# Mutating an antibody Fv against an Entamoeba RWD domain-containing protein

## The starting design

The starting design was an antibody Fv whose heavy and light chain loops lay across a helix and neighbouring strands of an RWD domain-containing protein from Entamoeba. All structures and binding effects described here were computed predictions, and none was measured.

Target sequence: MSVKKPRFAVLLEDCENGQHGNLTFVSYFLQNEDDTSLSNWNGEFLFKDGSSLSFTVKCPEQYPAEVPEVTFKKVPRCTSKIQFNRNTISPVCQICKDWLNIDYNKRNLDALFTLIHDNLK

Starting design: VH: QVQLVQSGAEMKKPGASVKVSCKASGYTSTYNDLHWVRQAPGQGLEWMGWIFLARDTANYAQKFQDWVTMTRDTSINTAYMELRLRSDDTAVYYCARDMGPSSRGGKNDWGQGTLVTVSS VL: DIQMTQSPSFLSASVGDRVTITCRASQGIIFYGAWYQQKPGKAPKLLIYAARRLQRGVPSRFGGSGSGTEFTLTISSLQPEDFATYYCQQAVGGSVTFGPGTKVEIK

Predicted structure:
């Protein structure tokens, strides 16, 4: 059994991953670079046609045991695996369940955004 | 307002090392990278690597992998680039900081540059 | 590593001209492109980041466009102070490459 990463260690890795542009289809960053909680993020999905789709993320106190809250500026077209409560992805939708099934120490924002991106139309 | 102030010019011989400092003043976040970029006289810009300031994690350009070491001391807001010098390493060495991931690699703050001259 | 080319290498133009400089990458860099202006003896100055976004304090005559492997810097009406060398940059995956530069001279 592997030791579970502390919340702050996961969020610090999220900062590194966002900083270095590891995913070419999404960009994400802290809403305020002074925010030492590392919990509040802005981002946008980037599409080949040059369009983009803006969102915010709130990482809950129990992150990564609980899925981050992702809120879109404008609700996108997506598969049935993503369901929205107003502009926020419902935490009980299939992509959130899929994310929670990822090995605890591999749950991060890159993995979440990959699952979301794979389900945008 | 961030200012990056670098150490002064150096004259060195091949085989010696140089350690250039870059001190940040004003506001600085550690949740971003500090980059080192050099420019030989009359030449273009050459990226050497970055260090992620919140963690002692560095990534070097392949050309410099065995020659450069980047470190930092967050207690004094200072980063360092140490290079083992060869005769063709005469250049101005810059430190540069991006705005974080929102800039997507855009470097908005640059040090004044440090001339390192390598002569035999 | 991503390879970068830049064209033209050298450009001579008159005040008021529209100038376009093109950068090409060996693979996609969509929102990780940047443009810098450098004058002799000075550090580079960021003009455009995220391929298209104008840095604060940069005159509106500068613009960035493009996507994928090609992006451009446009100066809509060249001014005498725009004499400089211009560099493009990519930063995908935490690795940085600069283009070889375009020297712009004012006639």
């Amino acid at each position: 059994m592997s030791v579970k990463k502390p919340r702050f260690a996961v969020l610090l890795e999220d900062c590194e991953n966002g900083q270095h542009g590891n995913l070419t289809f999404v960009s994400y960053f802290l809403q305020n670079e002074d925010d030492t909680s590392l919990s509040n993020w802005n981002g946008e999905f980037l599409f080949k046609d040059g369009s983009s789709l803006s969102f915010t993320v709130k990482c809950p106190e129990q992150y990564p045991a609980e899925v981050p809250e992702v809120t879109f500026k404008k609700v996108p077209r997506c598969t049935s695996k993503i369901q929205f409560n107003r502009n926020t992805i419902s935490p009980v939708c299939q992509i959130c369940k899929d994310w929670l099934n990822i090995d605890y120490n591999k749950r991060n924002l890159d993995a979440l955004f990959t699952l979301i991106h794979d389900n945008l139309k | 307002q961030v200012q990056l102030v670098q150490s002064g010019a150096e004259m060195k011989k091949p085989g010696a090392s140089v350690k250039v400092s870059c001190k940040a003043s004003g506001y600085t976040s550690t949740y971003n990278d500090l980059h080192w970029v050099r420019q030989a006289p009359g030449q273009g810009l050459e990226w050497m690597g970055w260090i992620f300031l919140a963690r002692d994690t560095a990534n070097y350009a392949q050309k410099f992998q065995d020659w450069v070491t980047m470190t930092r001391d967050t207690s004094i807001n200072t980063a360092y680039m140490e290079l083992r010098l060869r005769s063709d390493d005469t250049a101005v060495y810059y430190c540069a900081r991006d705005m974080g991931p929102s800039s997507r690699g855009g470097k908005n703050d640059w040090g004044q540059g440090t001339l390192v001259t390598v002569s035999s | 590593d991503i390879q970068m080319t830049q064209s033209p290498s050298f450009l001579s133009a008159s005040v008021g001209d529209r100038v376009t400089i093109t950068c090409r990458a060996s693979q996609g860099i969509i929102f990780y492109g940047a443009w810098y202006q450098q004058k002799p003896g000075k550090a580079p100055k960021l003009l455009i980041y995220a391929a298209r976004r104008l840095q604060r304090g940069v005159p509106s005559r500068f613009g960035g466009s493009g996507s994928g492997t090609e992006f451009t810097l446009t100066i809509s009406s060249l001014q005498p102070e725009d004499f400089a060398t211009y560099y493009c940059q990519q930063a995908v995956g935490g690795s940085v490459t600069f283009g070889p530069g375009t020297k712009v001279e004012i006639k």

Binder residues carry the prefix H: or L: and are numbered sequentially along each chain; unprefixed residues belong to the target.

The heavy chain covered the helix, with H:Y31, H:F52 and H:R55 against L12, H:R55 paired with E16, and H:D33 hydrogen-bonded to Q19 and H20. Its third loop reached S27, F29 and E44. In the light chain, L:G93 and L:G94 made backbone hydrogen bonds around H20, L:F31 rested on L46, and L:R53 paired with E44. Each candidate was compared with the parent sequence, the best design up to that point.

## H:F52->W/L:Y32->G/L:G93->A

With these mutations, engagement of the target was predicted to be preserved. The larger tryptophan traded L12 for C15 and H20, while the light chain lost its ring against G21 and the backbone bonds at L:93. Gains and losses may have cancelled, and the parent sequence stayed.

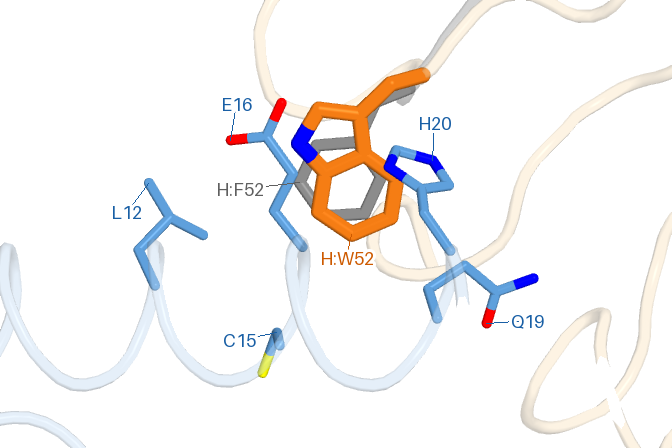
H:F52->W beside L12, C15, E16 and H20, with the old side chain gray, the new one orange and target residues blue. Dashes in these pictures mark polar contacts in a single prediction; a bond that most other predictions lack is treated as absent in the text.

## H:Y27->E/L:G94->S

The predicted outcome of this pair was a decline in binding. H:Y27 had made no steady contact, whereas L:G94 had bonded to the H20 backbone. The candidate could not be placed reliably on the target, so the cause remained unclear, and it was discarded.

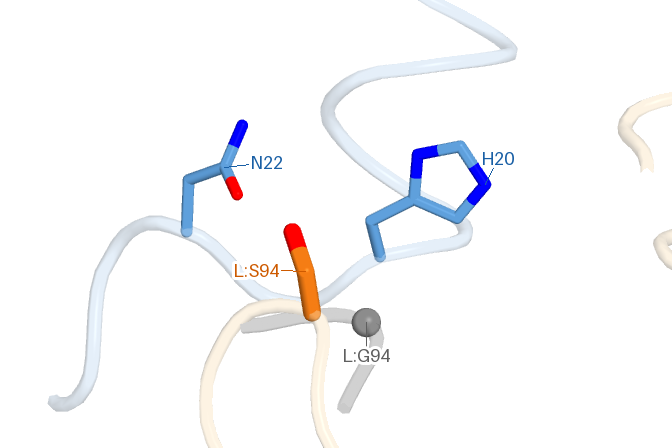
L:G94->S near H20 and N22.

## H:S29->K/L:G93->H

Modelled engagement by this variant persisted essentially unchanged. Lysine kept the serine's hydrogen bond to the E33 backbone, and histidine still bonded to H20 and G21, suggesting that both sites had room for larger side chains. Some packing against L12 and S27 disappeared, and neither mutation was kept.

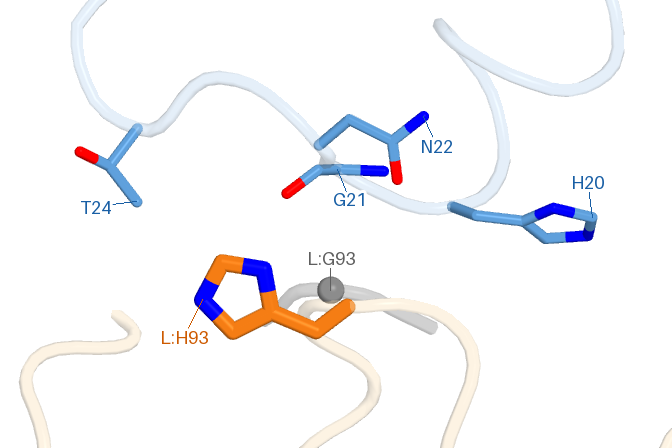
L:G93->H alongside H20, G21, N22 and T24.

## H:N32->L/L:R53->N/L:V92->T

These mutations left the binder about as potent as the parent sequence in the prediction. H:32 and L:92 only grazed the target, before and after. Asparagine gave up the E44 salt bridge, perhaps offset by new backbone bonds from H:Y31 and H:D33 to Q19. The parent sequence was retained.

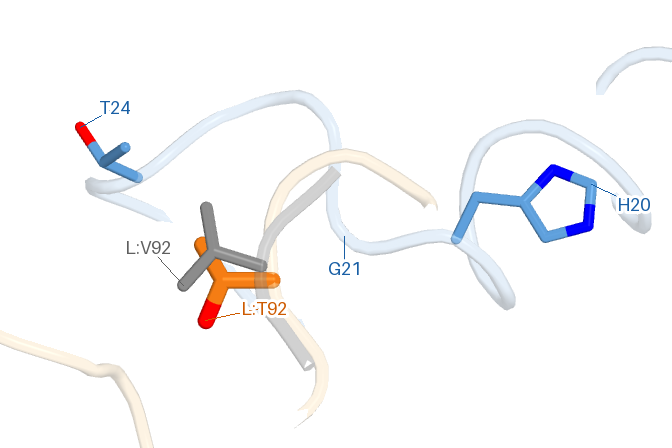
L:V92->T near H20, G21 and T24.

## H:R55->Y/H:D98->N/L:G94->Y

When these were made, expected binding was comparable. H:Y55 still lay against L12 and E16 but could not form a salt bridge, H:N98 lost the bond to Q19, and L:Y94 replaced backbone bonding with packing against H20. The binder shifted, gaining D34 through H:T28 while loosening at S27 and F29. None was adopted.

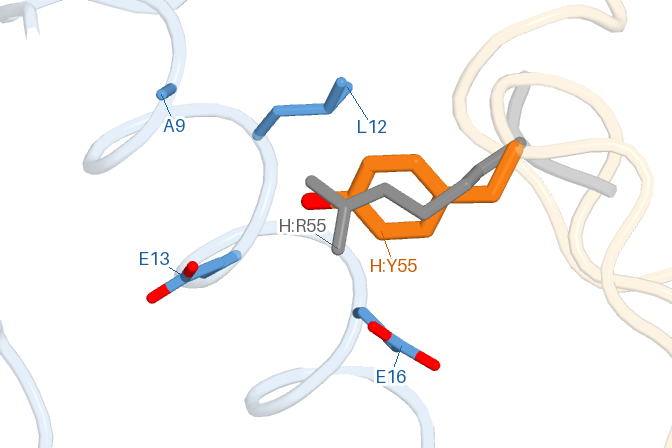
H:R55->Y beside A9, L12, E13 and E16.

## H:Y31->F/H:S102->I

Once the binder took on this pair, its predicted engagement was greatly enhanced. Phenylalanine kept L12 and L38 and added F8 and T36. This largely hydrophobic patch plausibly suited a ring with no hydroxyl to bury. H:I102 contacted S27 instead of F29, and H:R104 let go of S27. The mutations were not tested separately, and both entered the new parent sequence.

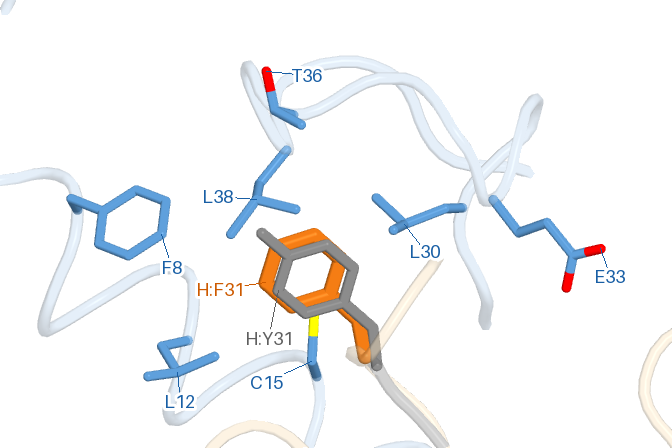
H:Y31->F among F8, L12, T36 and L38.

## H:N32->R/L:Y32->F

The computed outcome here was no real change. H:R32 formed a salt bridge with E33, but H:R97 lost its own, so one arginine seemingly just replaced another. L:F32, lacking a hydroxyl, gave up the bond to the L23 backbone, kept T24 and reached L46. The parent sequence stood.

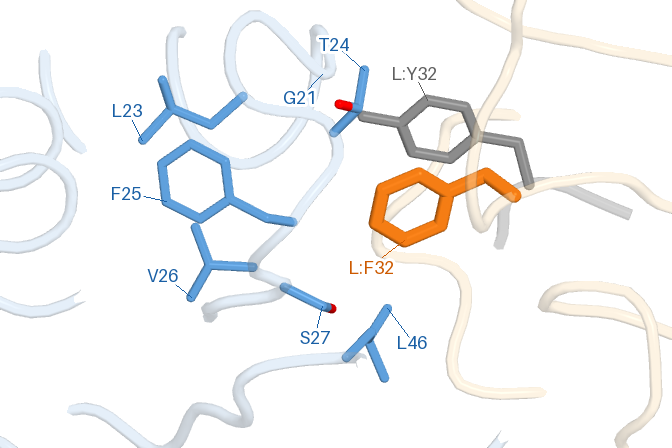
L:Y32->F near L23, T24 and L46.

## H:F52->Y/H:R97->S

Predicted engagement by this variant waned sharply, and it was rejected. No dependable bound arrangement emerged. H:F52 had lain against L12, C15 and E16, where a hydroxyl might have been awkward, although tryptophan had been tolerated earlier. Serine also removed the charge that had paired with E33. Either could have been responsible.

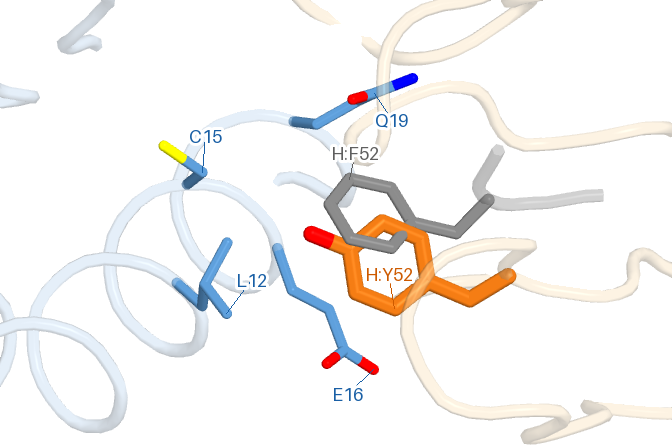
H:F52->Y beside L12, C15, E16 and Q19.

## H:R55->T/H:R104->H/L:F31->Y

This combination rendered the binder far less potent in the model, and it was dropped. H:T55 kept L12 but lost E16 entirely, which the earlier tyrosine had still touched. H:H104 kept F29 but not Q19, and L:Y31 exchanged F47 for F25. Shortening both arginines may have cost more than new L:Y32 contacts with V26, S27 and L46 returned.

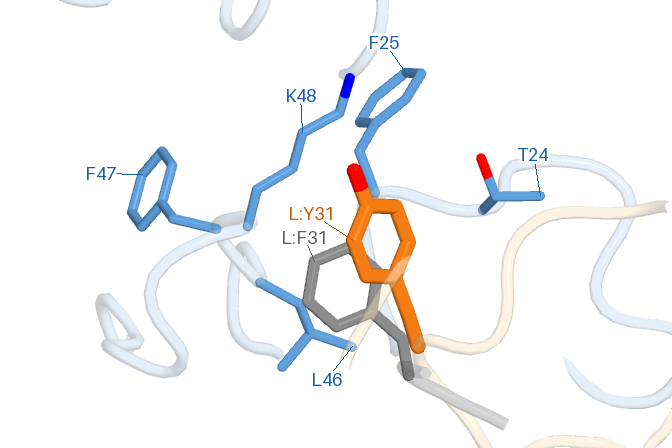
L:F31->Y among T24, F25, L46, F47 and K48.

## H:T57->R/L:I30->G/L:V92->T

With these made, binding was predicted to be better, and all were carried forward. None of the old residues had held a steady contact. H:R57 now formed a salt bridge with the acidic E16, while L:G30 and L:T92 only brushed the target. Backbone bonds also appeared from H:F31 to Q19 and from L:G93 to G21. The added charge pair was a plausible contributor, though it was not isolated.

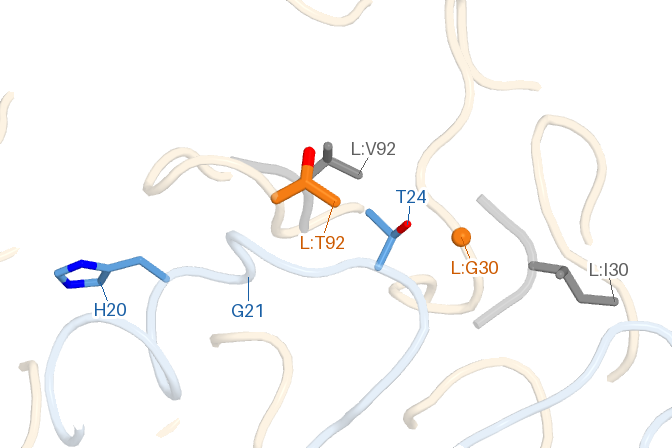
L:V92->T and L:I30->G near H20, G21 and T24.

## H:F31->L/H:K107->R

When the binder took on these mutations, its expected engagement was impaired. Leucine kept L38 and found C15 but lost F8, L12 and T36. Since H:R107 preserved the lysine's salt bridge with E33, the poorer filling of the hydrophobic patch seemed the likelier cause, although H:S29 also lost its bond to E33. The pair was set aside.

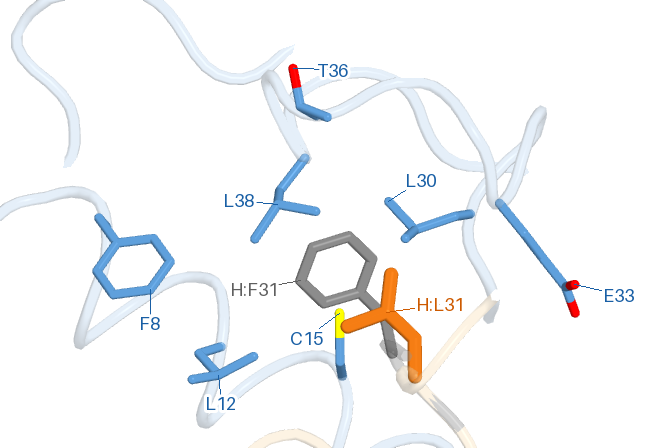
H:F31->L amid F8, L12, C15, T36 and L38.

## H:K107->G/L:F31->E/L:G94->R

The predicted outcome was a steep decline, and none was kept. The candidate had no trustworthy placement on the target. It removed a partner of E33, put a charge where a ring had met the hydrophobic L46, and crowded a position that had bonded to H20. Their individual costs could not be separated.

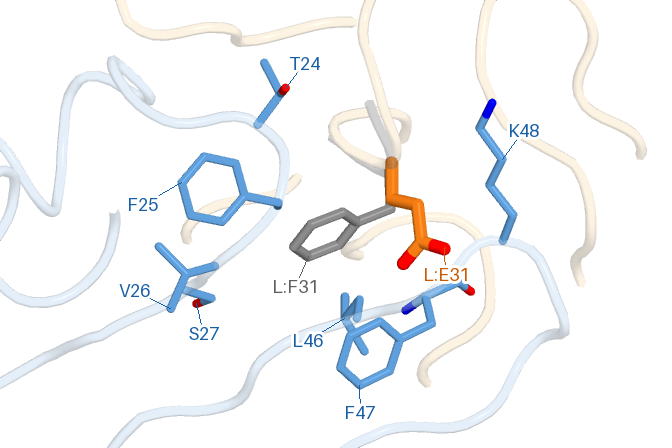
L:F31->E near T24, L46, F47 and K48, with the variant laid onto the earlier design's pose.

## H:Y27->G/L:F31->V

Computed engagement by this variant held steady. H:Y27 had scarcely reached E33, so glycine sacrificed little. Valine maintained the contact with L46, suggesting that a small hydrophobic residue sufficed in this setting. L:S67 gained K48 while contacts with G21 and G50 lapsed, and the parent sequence remained.

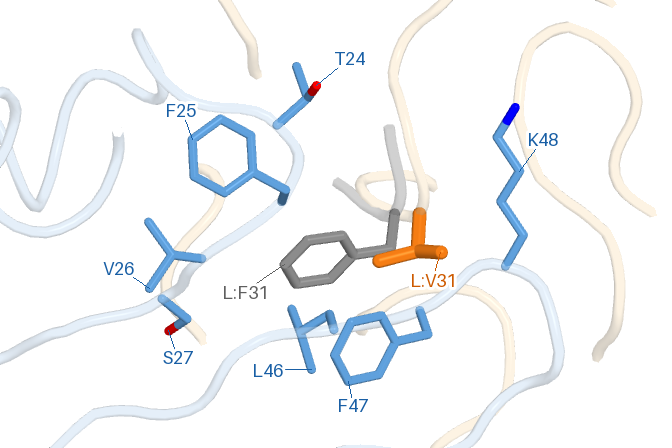
L:F31->V beside T24, L46, F47 and K48.

## H:S29->N/H:P101->Q

These mutations left the binder less potent in the prediction and were not retained. Asparagine kept the bond to the E33 backbone but lost the accompanying packing. Glutamine bonded to the G18 backbone and stayed against Q19, yet abandoned the proline's contacts with H20 and G21. Losing proline may also have loosened the loop.

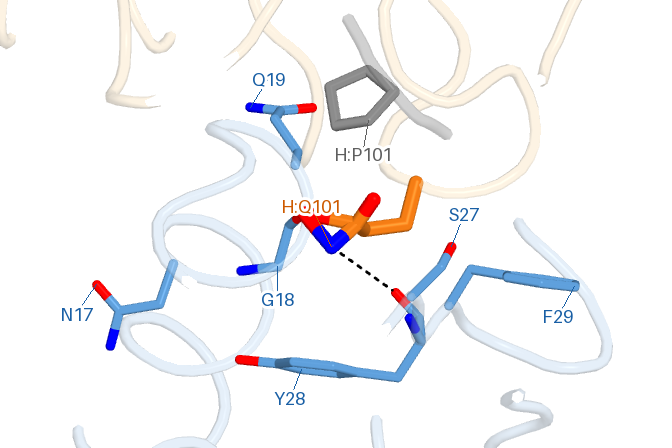
H:P101->Q near G18, Q19 and F29, with the old binder laid onto the new pose.

## H:A54->F/L:Y32->F

When this pair was made, modelled binding was better, and it gave the new parent sequence. Alanine had hardly reached L12, whereas H:F54 lay against both F8 and L12, extending coverage of the hydrophobic patch. L:F32 lost hydrogen bonds to L23 and V26 but sat against G21, T24 and S27. Because L:Y32->F had appeared in an earlier neutral candidate, H:F54 was the likelier source of the gain, though it was never tested alone.

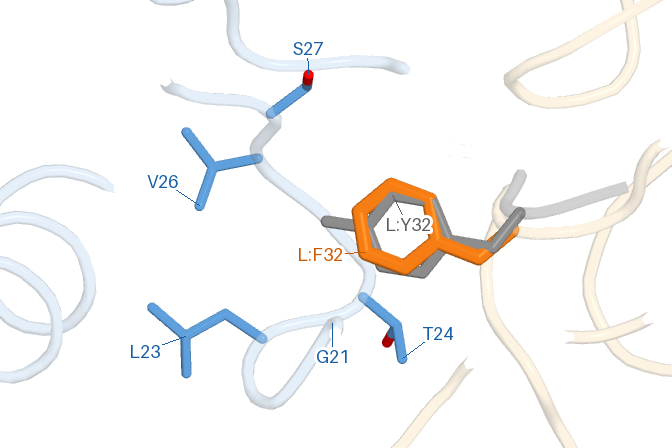
L:Y32->F among G21, L23, T24, V26 and S27.

## L:F31->I/L:R53->Y

With these mutations, predicted engagement was impaired, and the parent sequence stayed. L:F31 had by now spanned L46, F47 and K48 and bonded to the T24 backbone; isoleucine kept only L46. L:Y53 traded the E44 salt bridge and S52 hydrogen bond for contact with L46. Replacements at both positions had been tolerated earlier, so the cost may have reflected the richer contacts now at stake.

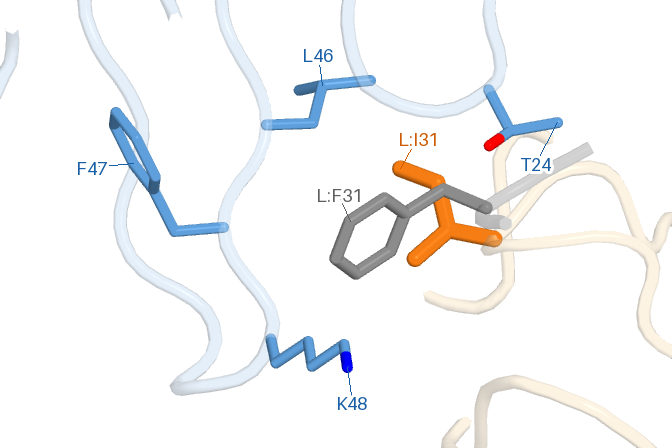
L:F31->I beside T24, L46, F47 and K48.

## H:N32->I/L:F31->K

The expected outcome was a large decline in binding, and the pair was rejected. H:I32 remained peripheral, like the asparagine. L:K31 held only L46, losing T24, F47 and K48, and placed a positive charge near the target's own K48. That mismatch may have outweighed new H:P101 contacts with Q19, H20 and G21.

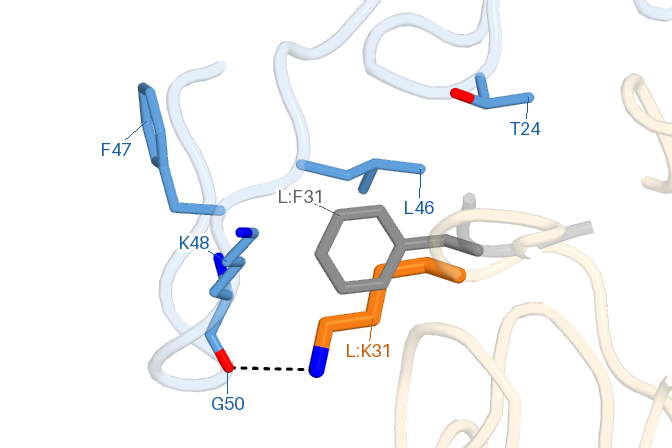
L:F31->K near T24, L46, F47, K48 and G50.

## The resulting design

The best design carried H:Y31->F/H:A54->F/H:T57->R/H:S102->I/L:I30->G/L:Y32->F/L:V92->T. It was predicted to bind far better than the start, with a confidently modelled interface.

Final design: VH: QVQLVQSGAEMKKPGASVKVSCKASGYTSTFNDLHWVRQAPGQGLEWMGWIFLFRDRANYAQKFQDWVTMTRDTSINTAYMELRLRSDDTAVYYCARDMGPISRGGKNDWGQGTLVTVSS VL: DIQMTQSPSFLSASVGDRVTITCRASQGIGFFGAWYQQKPGKAPKLLIYAARRLQRGVPSRFGGSGSGTEFTLTISSLQPEDFATYYCQQATGGSVTFGPGTKVEIK

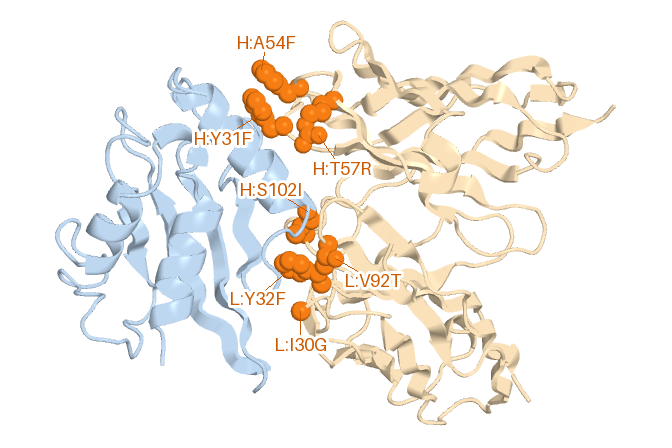
The whole final complex, with the target pale blue, the binder pale orange and side chains that differ from the start as orange spheres.

## What the target wanted from a binder

The predictions favored aromatic, nonpolar coverage of the F8, L12, T36 and L38 patch, supplied by phenylalanines at H:31 and H:54, with H:F52 alongside. They also favored positive partners for the target's glutamates: H:R55 and H:R57 at E16, H:R97 and H:R104 at E33, and L:R53 at E44. An extra arginine near E33 brought no evident gain, and some salt bridges could be lost in otherwise compensated candidates.

Between these sites, H:D33 and the backbones of H:F31, L:G93 and L:G94 held Q19 through G21 by hydrogen bonds. The L46 surface favored a hydrophobic residue at L:31, with phenylalanine reaching furthest in the final design.

The predictions argued against charge at L:31, a smaller side chain at H:31, glutamine in place of H:P101, and short replacements for the basic residues facing E16 and E33. Because mutations always came in groups, each of these preferences remained an inference.